# Mutating an antibody Fv against a DUF2442 domain-containing protein

The target was a DUF2442 domain-containing protein from Alphaproteobacteria.

Target sequence: MQAYRIESVHAISGTLTLVVKWRDGVEDVVDMTPVIQRSAPLRHLENHDLFSEVEVIDWGCAVGWRGDLGYGADTLHEQIRQQNMKAAG

Starting Fv, numbered sequentially along each chain: VH: QVQLVQSGAEVKKPGSSVKVSCKASGGTFSRYVISWVRQAPGQGLEWMGGIIVFYGVTNYAQKFQGRVTITADESTSTAYMELSSLRSEDTAVYYCARSESPRRPFEFWGQGTLVTVSS VL: DIVMTQSPDSLAVSLGERATINCKSSQSVLHSNTQRNYLAWYQQKPGQPPKLLIYWASIRASGVPDRFSGSGSGTDFTLTISSLQAEDVAVYYCQQSHSKTITFGQGTKVEIK

Computed backbone of the complex, before any changes:
């Protein structure tokens, strides 16, 4: 089974929204607000300057902020799928 | 207690392949990165590549791309490194090493496996 | 690849004296987001695997004696042994993990004078 791998990531300025480019070339947009607000370890990312420092880590297997904070690519992919389904329905 | 135990020494002919194993104990195997580092006689350390066990994702040094394959078996907590098309300059001690992530240091090392390539 | 260059290649120091090993990287290993230098030092005695001494340029690994210290930032790093002991005779390697490809310095052999 092939794991999802991220080629690049950036934050949309002034938001808690990520633009994710996968290694297969697909681009997705994901609103991280619900995740950040309900997760105590991530709550400080409500600061847009800090959130904008997002980077690809773990050879494309996660995105991260300032070292110890990581969010897995597979989890991110599932979050995107769920948000796309909710928007469609 | 973390321990990395490697398979025994091997003598190989040029053009053949070798597969070295590294059995890990201590901690949850899937949470770690296993890397392979080699050292030719009297020479320094050379990183060959590694695997993020949980994802099954590998990364290889360019010098070894196409000749090295690193795998992991979670059911046996064992990582493997296979090097093909062996040459005499591949004679070295091969170490496995464990880190918590690709940027974290190699905190634990196996005992090393001598691979000798001679005609 | 980031090239790691150590100096000197070998060093002879009297017991109880200071040993200083330098490591220079071809590119900065300071990661701006984490403010960490992804630079480690290893000790290797004959017939043994390497042993981690220092990580993130200056943090001693567990069980490493206080006489070992690391310093530096960006491209220039130093390992210092403040009072050399007999058991410190070894080869020392610096290593960067800032880039995707991990690289080591060529090593510095430390001997008793």
């Amino acid at each position: 089974m092939q794991a999802y791998r991220i080629e690049s990531v950036h934050a949309i300025s002034g938001t808690l929204t990520l633009v994710v480019k996968w290694r297969d070339g697909v681009e997705d947009v994901v609103d991280m607000t619900p995740v950040i607000q309900r997760s105590a370890p991530l709550r400080h990312l409500e600061n847009h300057d800090l959130f904008s420092e997002v980077e690809v880590i773990d050879w494309g297997c996660a995105v991260g902020w300032r070292g110890d904070l990581g969010y897995g690519a597979d989890t991110l992919h599932e979050q995107i799928r769920q948000q796309n389904m909710k928007a469609a329905g | 207690q973390v321990q990395l135990v490697q398979s025994g020494a091997e003598v190989k002919k040029p053009g053949s392949s070798v597969k070295v194993s590294c059995k890990a104990s201590g901690g949850t195997f899937s949470r770690y990165v296993i890397s392979w580092v080699r050292q030719a006689p009297g020479q320094g350390l050379e990183w060959m590549g590694g695997i993020i066990v949980f994802y099954g994702v590998t990364n290889y040094a360019q010098k070894f791309q196409g000749r090295v394959t690193i795998t992991a078996d979670e059911s046996t907590s064992t990582a493997y490194m296979e090097l093909s098309s062996l040459r005499s300059e591949d004679t070295a001690v091969y170490y496995c090493a464990r880190s918590e992530s690709p940027r974290r240091p190699f905190e634990f090392w196996g005992q090393g496996t001598l691979v000798t390539v001679s005609s | 690849d980031i090239v790691m260059t150590q100096s000197p290649d070998s060093l002879a120091v009297s017991l109880g004296e200071r040993a200083t090993i330098n490591c220079k990287s071809s590119q900065s290993v300071l990661h701006s987001n984490t403010q960490r230098n992804y630079l480690a030092w290893y000790q290797q005695k004959p017939g043994q695997p390497p042993k981690l001494l220092i990580y993130w340029a200056s943090i001693r690994a567990s069980g490493v004696p206080d006489r070992f210290s690391g310093s530096g930032s960006g491209t220039d790093f130093t390992l210092t042994i403040s009072s050399l002991q007999a058991e410190d005779v070894a080869v020392y390697y610096c290593q960067q993990s800032h880039s995707k490809t991990i690289t080591f310095g060529q090593g510095t052999k430390v001997e008793i004078k």

Every structure and outcome here was computed, not measured in a laboratory.

## Light-chain Ile102Ala

With light-chain Ile102Ala, the Fv was expected to bind about as tightly as the starting design, which remained the parent. Neither side chain at this CDR-L3 position engaged the target consistently. Heavy-chain Val57 lost its packing against target Trp59, at no evident cost.

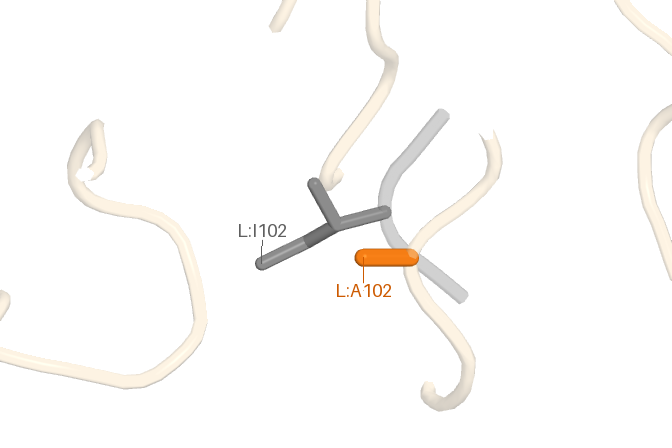
Light-chain Ile102Ala, with the old side chain gray and the new one orange; target residues, blue in close-ups, are too distant to appear. The close-ups each come from a single predicted structure, whose polar contacts are dashed; some don't hold up in repeat predictions, and the text doesn't count them.

## Heavy-chain Arg103His

In the prediction, the heavy-chain Arg103His variant seemed to bind less strongly than the parent. Arg103, in CDR-H3, had formed a salt bridge with Glu55 on a target strand. Histidine, shorter and mostly neutral, probably could not replace it, although the variant's pose was too uncertain to tell.

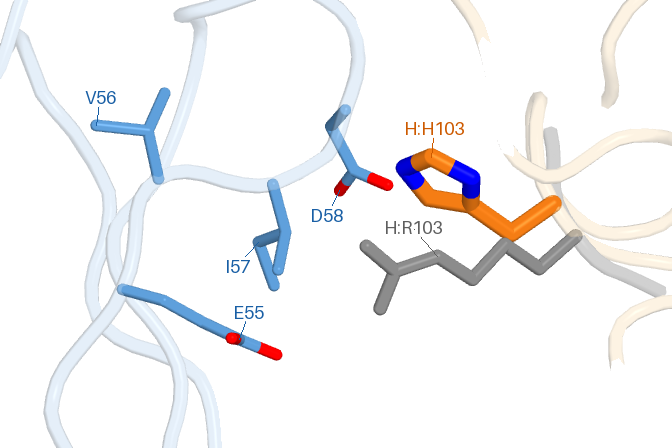
Heavy-chain Arg103His beside target Glu55, Val56, Ile57 and Asp58.

## Light-chain Lys100Asp

Bearing light-chain Lys100Asp, the Fv was predicted to bind more strongly, and it became the parent. The CDR-L3 lysine had held its positive charge near target Arg23, whereas aspartate rested against target Trp59. Relief of that repulsion plausibly contributed to the gain.

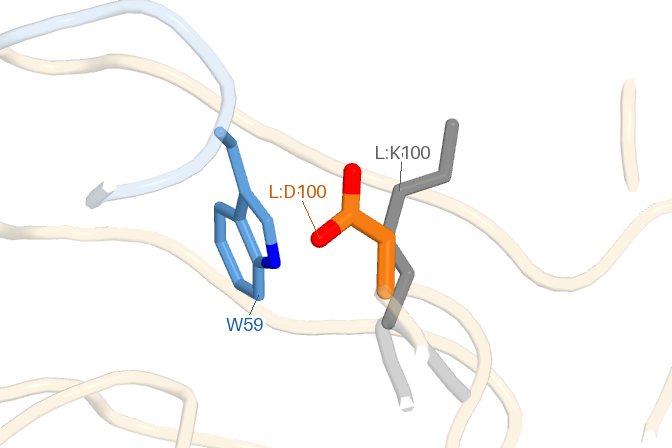
Light-chain Lys100Asp beside target Trp59.

## Light-chain Asp100Phe

Light-chain Asp100Phe, placed in the new parent, shifted computed binding unfavorably. Phenylalanine also lay against target Trp59, and heavy-chain Tyr55 gained packing with target Asp58, so lost contacts did not explain the decline. Aspartate, which was retained, may have better suited the positive charge of target Arg23.

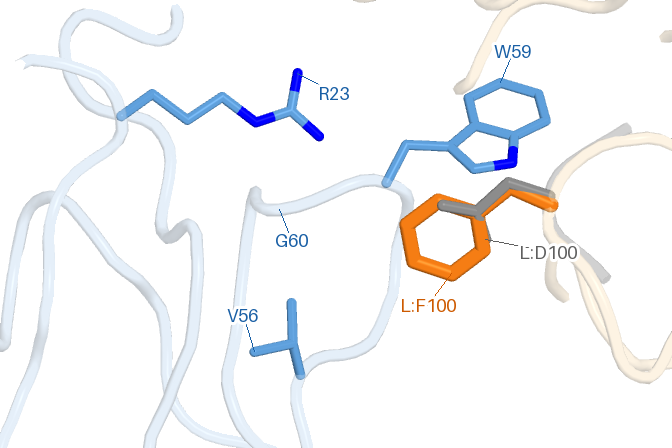
Light-chain Asp100Phe with target Arg23, Val56, Trp59 and Gly60.

## Heavy-chain Val57Ala

Given heavy-chain Val57Ala, the variant was expected to surpass the parent in binding, and it was carried forward. In CDR-H2, valine had packed against target Arg5 and Cys61; alanine only grazed these, along with Gln2 and Trp59. Heavy-chain Tyr55 meanwhile settled against target Asp58. The smaller side chain may have eased the loop's fit.

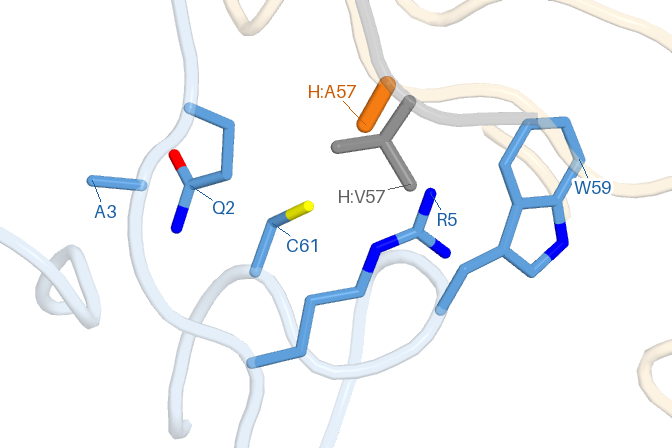
Heavy-chain Val57Ala among target Gln2, Ala3, Arg5, Trp59 and Cys61.

## Heavy-chain Val33Trp + Thr58Trp

With heavy-chain Val33Trp + Thr58Trp, the Fv was expected to bind far less tightly. Trp33 in CDR-H1 packed against target Trp59, which valine had only brushed. Trp58 in CDR-H2 kept threonine's backbone hydrogen bond to target Arg5 and added contact with target Gln2. However, heavy-chain Tyr55 lost its hydrogen bond and packing with that glutamine. The added bulk may have displaced it, but neither mutation could be blamed individually.

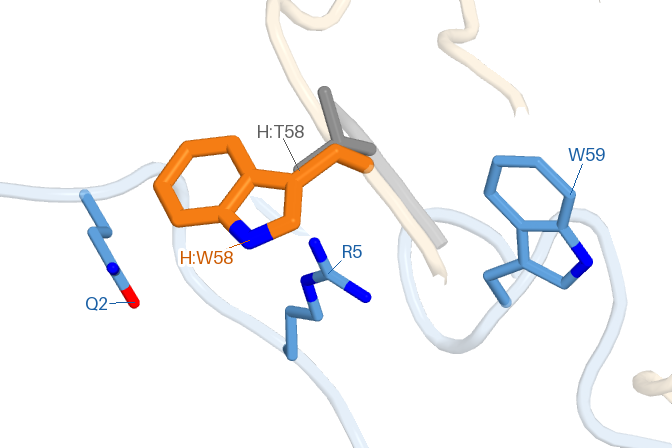
Heavy-chain Thr58Trp with target Gln2, Arg5 and Trp59.

## Heavy-chain Phe54Arg + light-chain Tyr38Leu

As modelled, the variant with heavy-chain Phe54Arg + light-chain Tyr38Leu seemed to bind more strongly than the parent, and both mutations were kept. Phe54 in CDR-H2 had made no lasting contact, but arginine formed a salt bridge with target Asp58. Light-chain position 38 had no stable contact before or after. The bridge was the likelier cause, though neither mutation was tried alone.

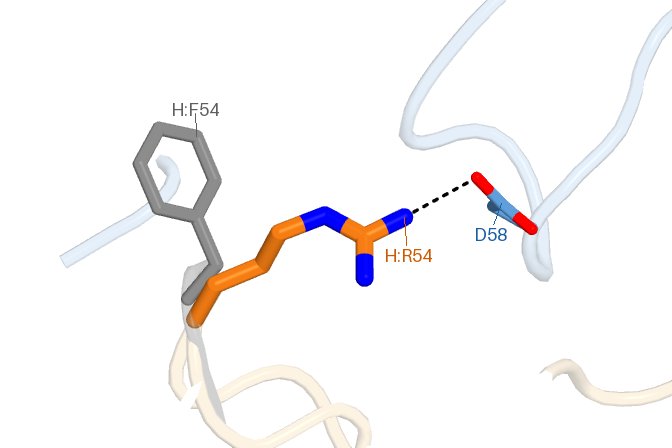
Heavy-chain Phe54Arg beside target Asp58.

## Light-chain Ser32Arg

Bearing light-chain Ser32Arg, the Fv was predicted to bind with essentially unchanged strength, and the parent stood. Neither serine nor arginine at this CDR-L1 position found a steady partner on the target, so the added charge apparently went unused.

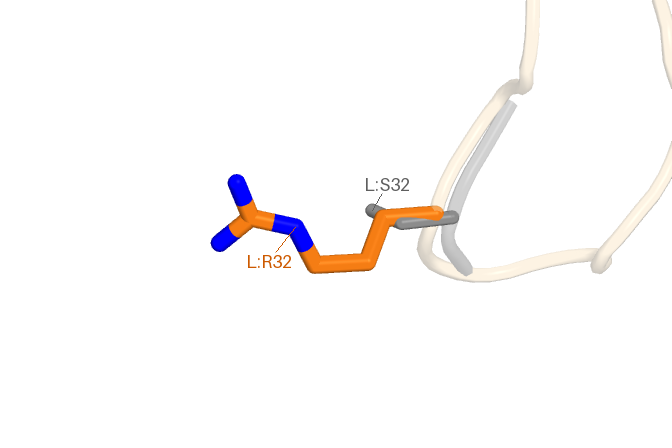
Light-chain Ser32Arg, with no target residue near enough to draw.

## Heavy-chain Gly50Trp

Heavy-chain Gly50Trp, placed in the parent, sharply weakened predicted binding. This CDR-H2 glycine had lain just within reach of target Trp59. The variant could not be positioned reliably, but a large ring probably had no room there.

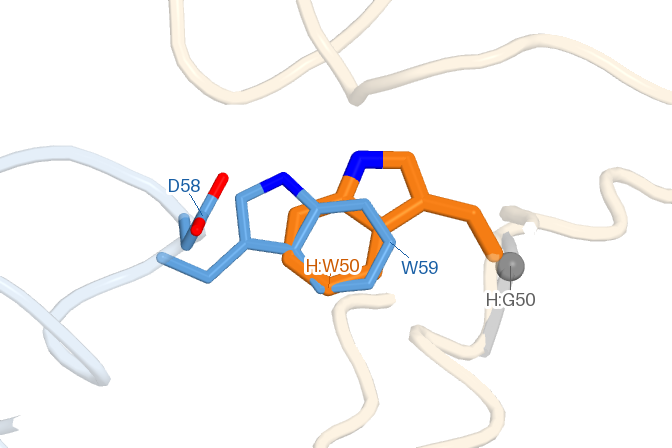
Heavy-chain Gly50Trp, laid onto the parent's pose, with target Asp58 and Trp59.

## Heavy-chain Ile52Gly

Given heavy-chain Ile52Gly, the variant was expected to fall far short of the parent in binding. The CDR-H2 isoleucine had packed against target Asp58 and Trp59; glycine scarcely reached them, and the pose moved. Heavy-chain Arg54 lost its salt bridge, while Tyr55 lost its hydrogen bond to target Gln2 and its packing with Asp58.

New contacts did not compensate: heavy-chain Tyr55 met target Ala62, and heavy-chain Arg31 and Tyr55 hydrogen-bonded to the target backbone at Gly67 and Gly72, respectively. Isoleucine thus appeared to hold its neighbors in register.

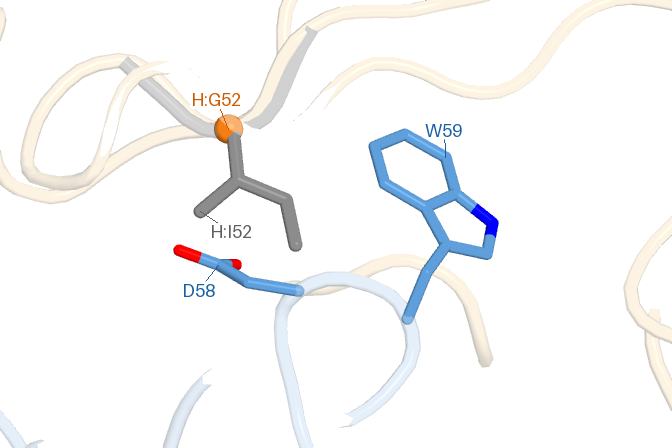
Heavy-chain Ile52Gly, with the parent laid onto the new pose, beside target Asp58 and Trp59.

## Heavy-chain Tyr55His

With heavy-chain Tyr55His, the Fv was expected to bind less tightly. Histidine preserved the backbone-to-backbone hydrogen bond with target Gln2 but lost tyrosine's packing against Gln2, Asp58 and Cys61. The smaller ring apparently could not span this surface.

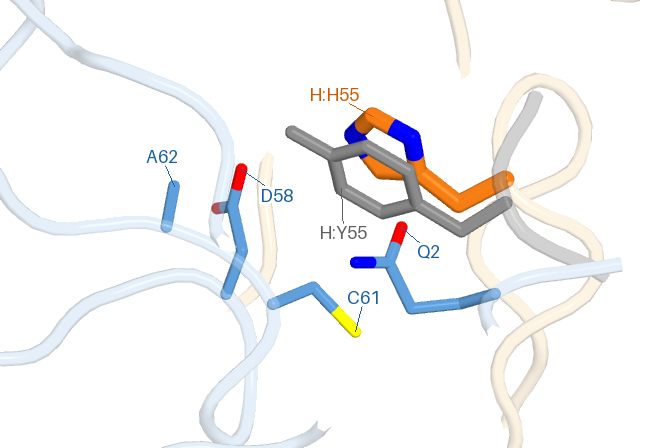
Heavy-chain Tyr55His with target Gln2, Asp58, Cys61 and Ala62.

## Heavy-chain Gly50Met

In the prediction, the heavy-chain Gly50Met variant seemed to bind far less strongly than the parent. Glycine had skimmed target Trp59, whereas methionine yielded no dependable pose. That a flexible side chain fared like tryptophan suggested very little space at this position.

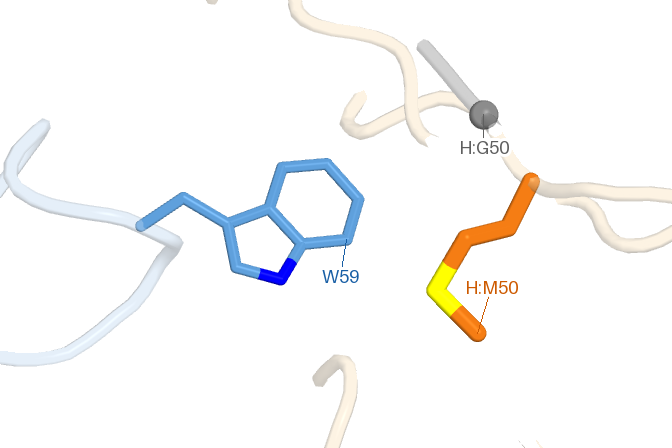
Heavy-chain Gly50Met beside target Trp59.

## Heavy-chain Gly56Phe

Bearing heavy-chain Gly56Phe, the Fv was predicted to bind with much the same strength, and the mutation was not kept. This CDR-H2 glycine had brushed target Met1, and phenylalanine made no persistent contact. Unlike heavy-chain position 50, this one seemed to have room to spare.

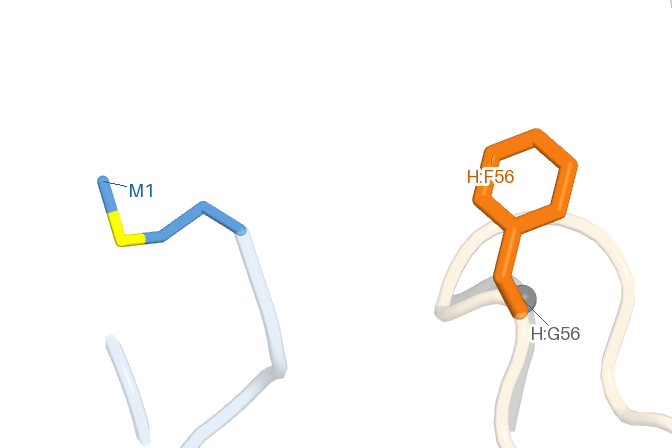
Heavy-chain Gly56Phe beside target Met1.

## Heavy-chain Ser101Asn + light-chain Ser32Arg

Heavy-chain Ser101Asn + light-chain Ser32Arg, placed in the parent, left computed binding about where it was, and neither was adopted. Asparagine in CDR-H3, like serine, made only glancing contact with target Asp58. The light-chain arginine again found no partner.

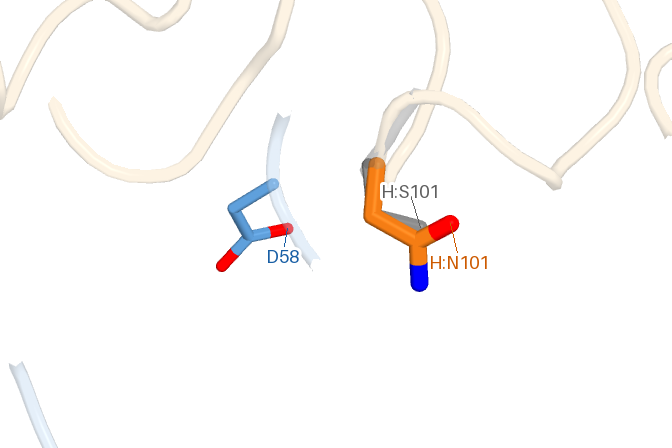
Heavy-chain Ser101Asn beside target Asp58.

## Heavy-chain Arg103Leu

Given heavy-chain Arg103Leu, the variant was expected to fall short of the parent in binding. Leucine gave up the salt bridge to target Glu55 without making a stable contact of its own, and light-chain Thr34 lost its packing with target Arg66. Light-chain Asn33 gained packing with target Glu55, and heavy-chain Asn59 a hydrogen bond to target Arg5, but these did not suffice. As with histidine, the result pointed to a need for arginine's reach and charge.

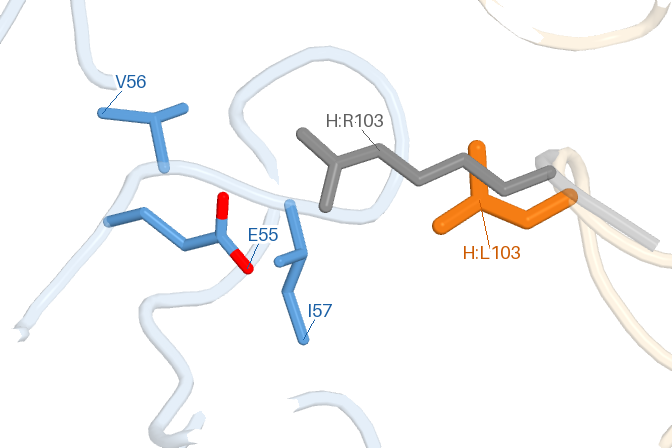
Heavy-chain Arg103Leu with target Glu55, Val56 and Ile57.

## Heavy-chain Tyr55Asp

With heavy-chain Tyr55Asp, the Fv was expected to bind far less tightly. Aspartate lost tyrosine's packing and even the hydrogen bond to target Gln2 that histidine had kept. Heavy-chain Pro102 lost its packing with target Asp58, although heavy-chain Ala57 closed against target Cys61. A carboxylate near target Asp58 probably added repulsion to the loss of the ring.

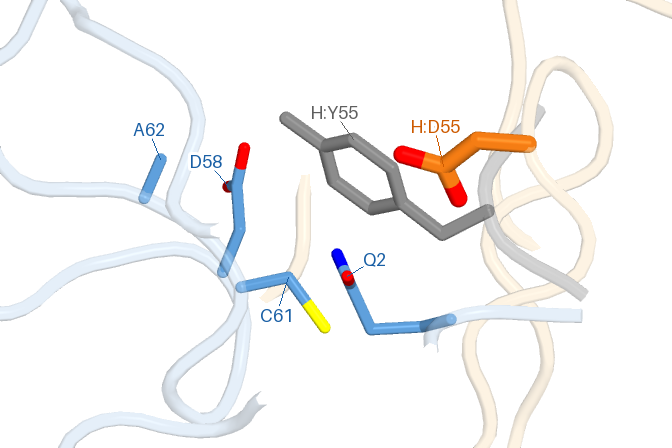
Heavy-chain Tyr55Asp with target Gln2, Asp58, Cys61 and Ala62.

## The final design and the target's preferences

The best design combined heavy-chain Phe54Arg + Val57Ala with light-chain Tyr38Leu + Lys100Asp. It was predicted to bind far better than the starting Fv, through a confidently modelled interface.

Final sequence: VH: QVQLVQSGAEVKKPGSSVKVSCKASGGTFSRYVISWVRQAPGQGLEWMGGIIVRYGATNYAQKFQGRVTITADESTSTAYMELSSLRSEDTAVYYCARSESPRRPFEFWGQGTLVTVSS VL: DIVMTQSPDSLAVSLGERATINCKSSQSVLHSNTQRNLLAWYQQKPGQPPKLLIYWASIRASGVPDRFSGSGSGTDFTLTISSLQAEDVAVYYCQQSHSDTITFGQGTKVEIK

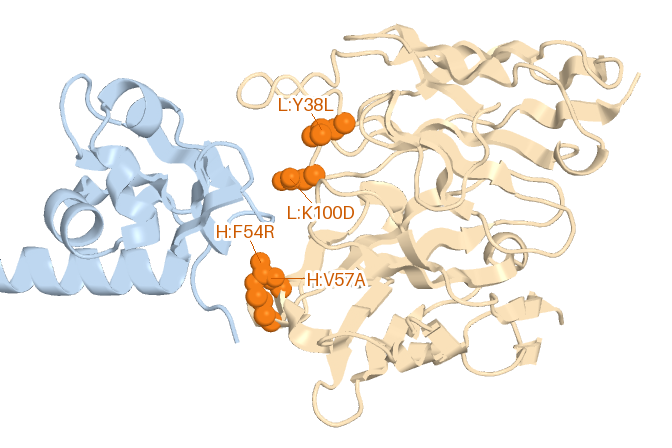
The final complex, with the target pale blue, the Fv pale orange and side chains differing from the start as orange spheres.

The predictions favored a close fit around the target loop bearing Asp58 and Trp59. Heavy-chain Ile52 and Pro102 gave both residues nonpolar packing, while heavy-chain Val33 and Asn59 and light-chain Asp100 also met Trp59. Heavy-chain position 55 did best with tyrosine's broad ring, 57 with a small alanine, and 50 with glycine. Hydrogen bonds tied the heavy-chain backbone at 55 and 58 to target Gln2 and Arg5, and light-chain His31 and Asn33 to target Glu55 and the Glu53 backbone.

They also favored complementary charges: arginine at heavy-chain 103 for target Glu55, probably arginine at heavy-chain 54 for target Asp58, and aspartate at light-chain 100, where lysine had approached target Arg23. Larger side chains at light-chain 32 and heavy-chain 56 and 101 brought no predicted gain. The changes to avoid, by these predictions, were phenylalanine or lysine at light-chain 100 and, in the heavy chain, bulk at 50, paired tryptophans at 33 and 58, a smaller or acidic residue at 55, and the loss of Ile52 or Arg103.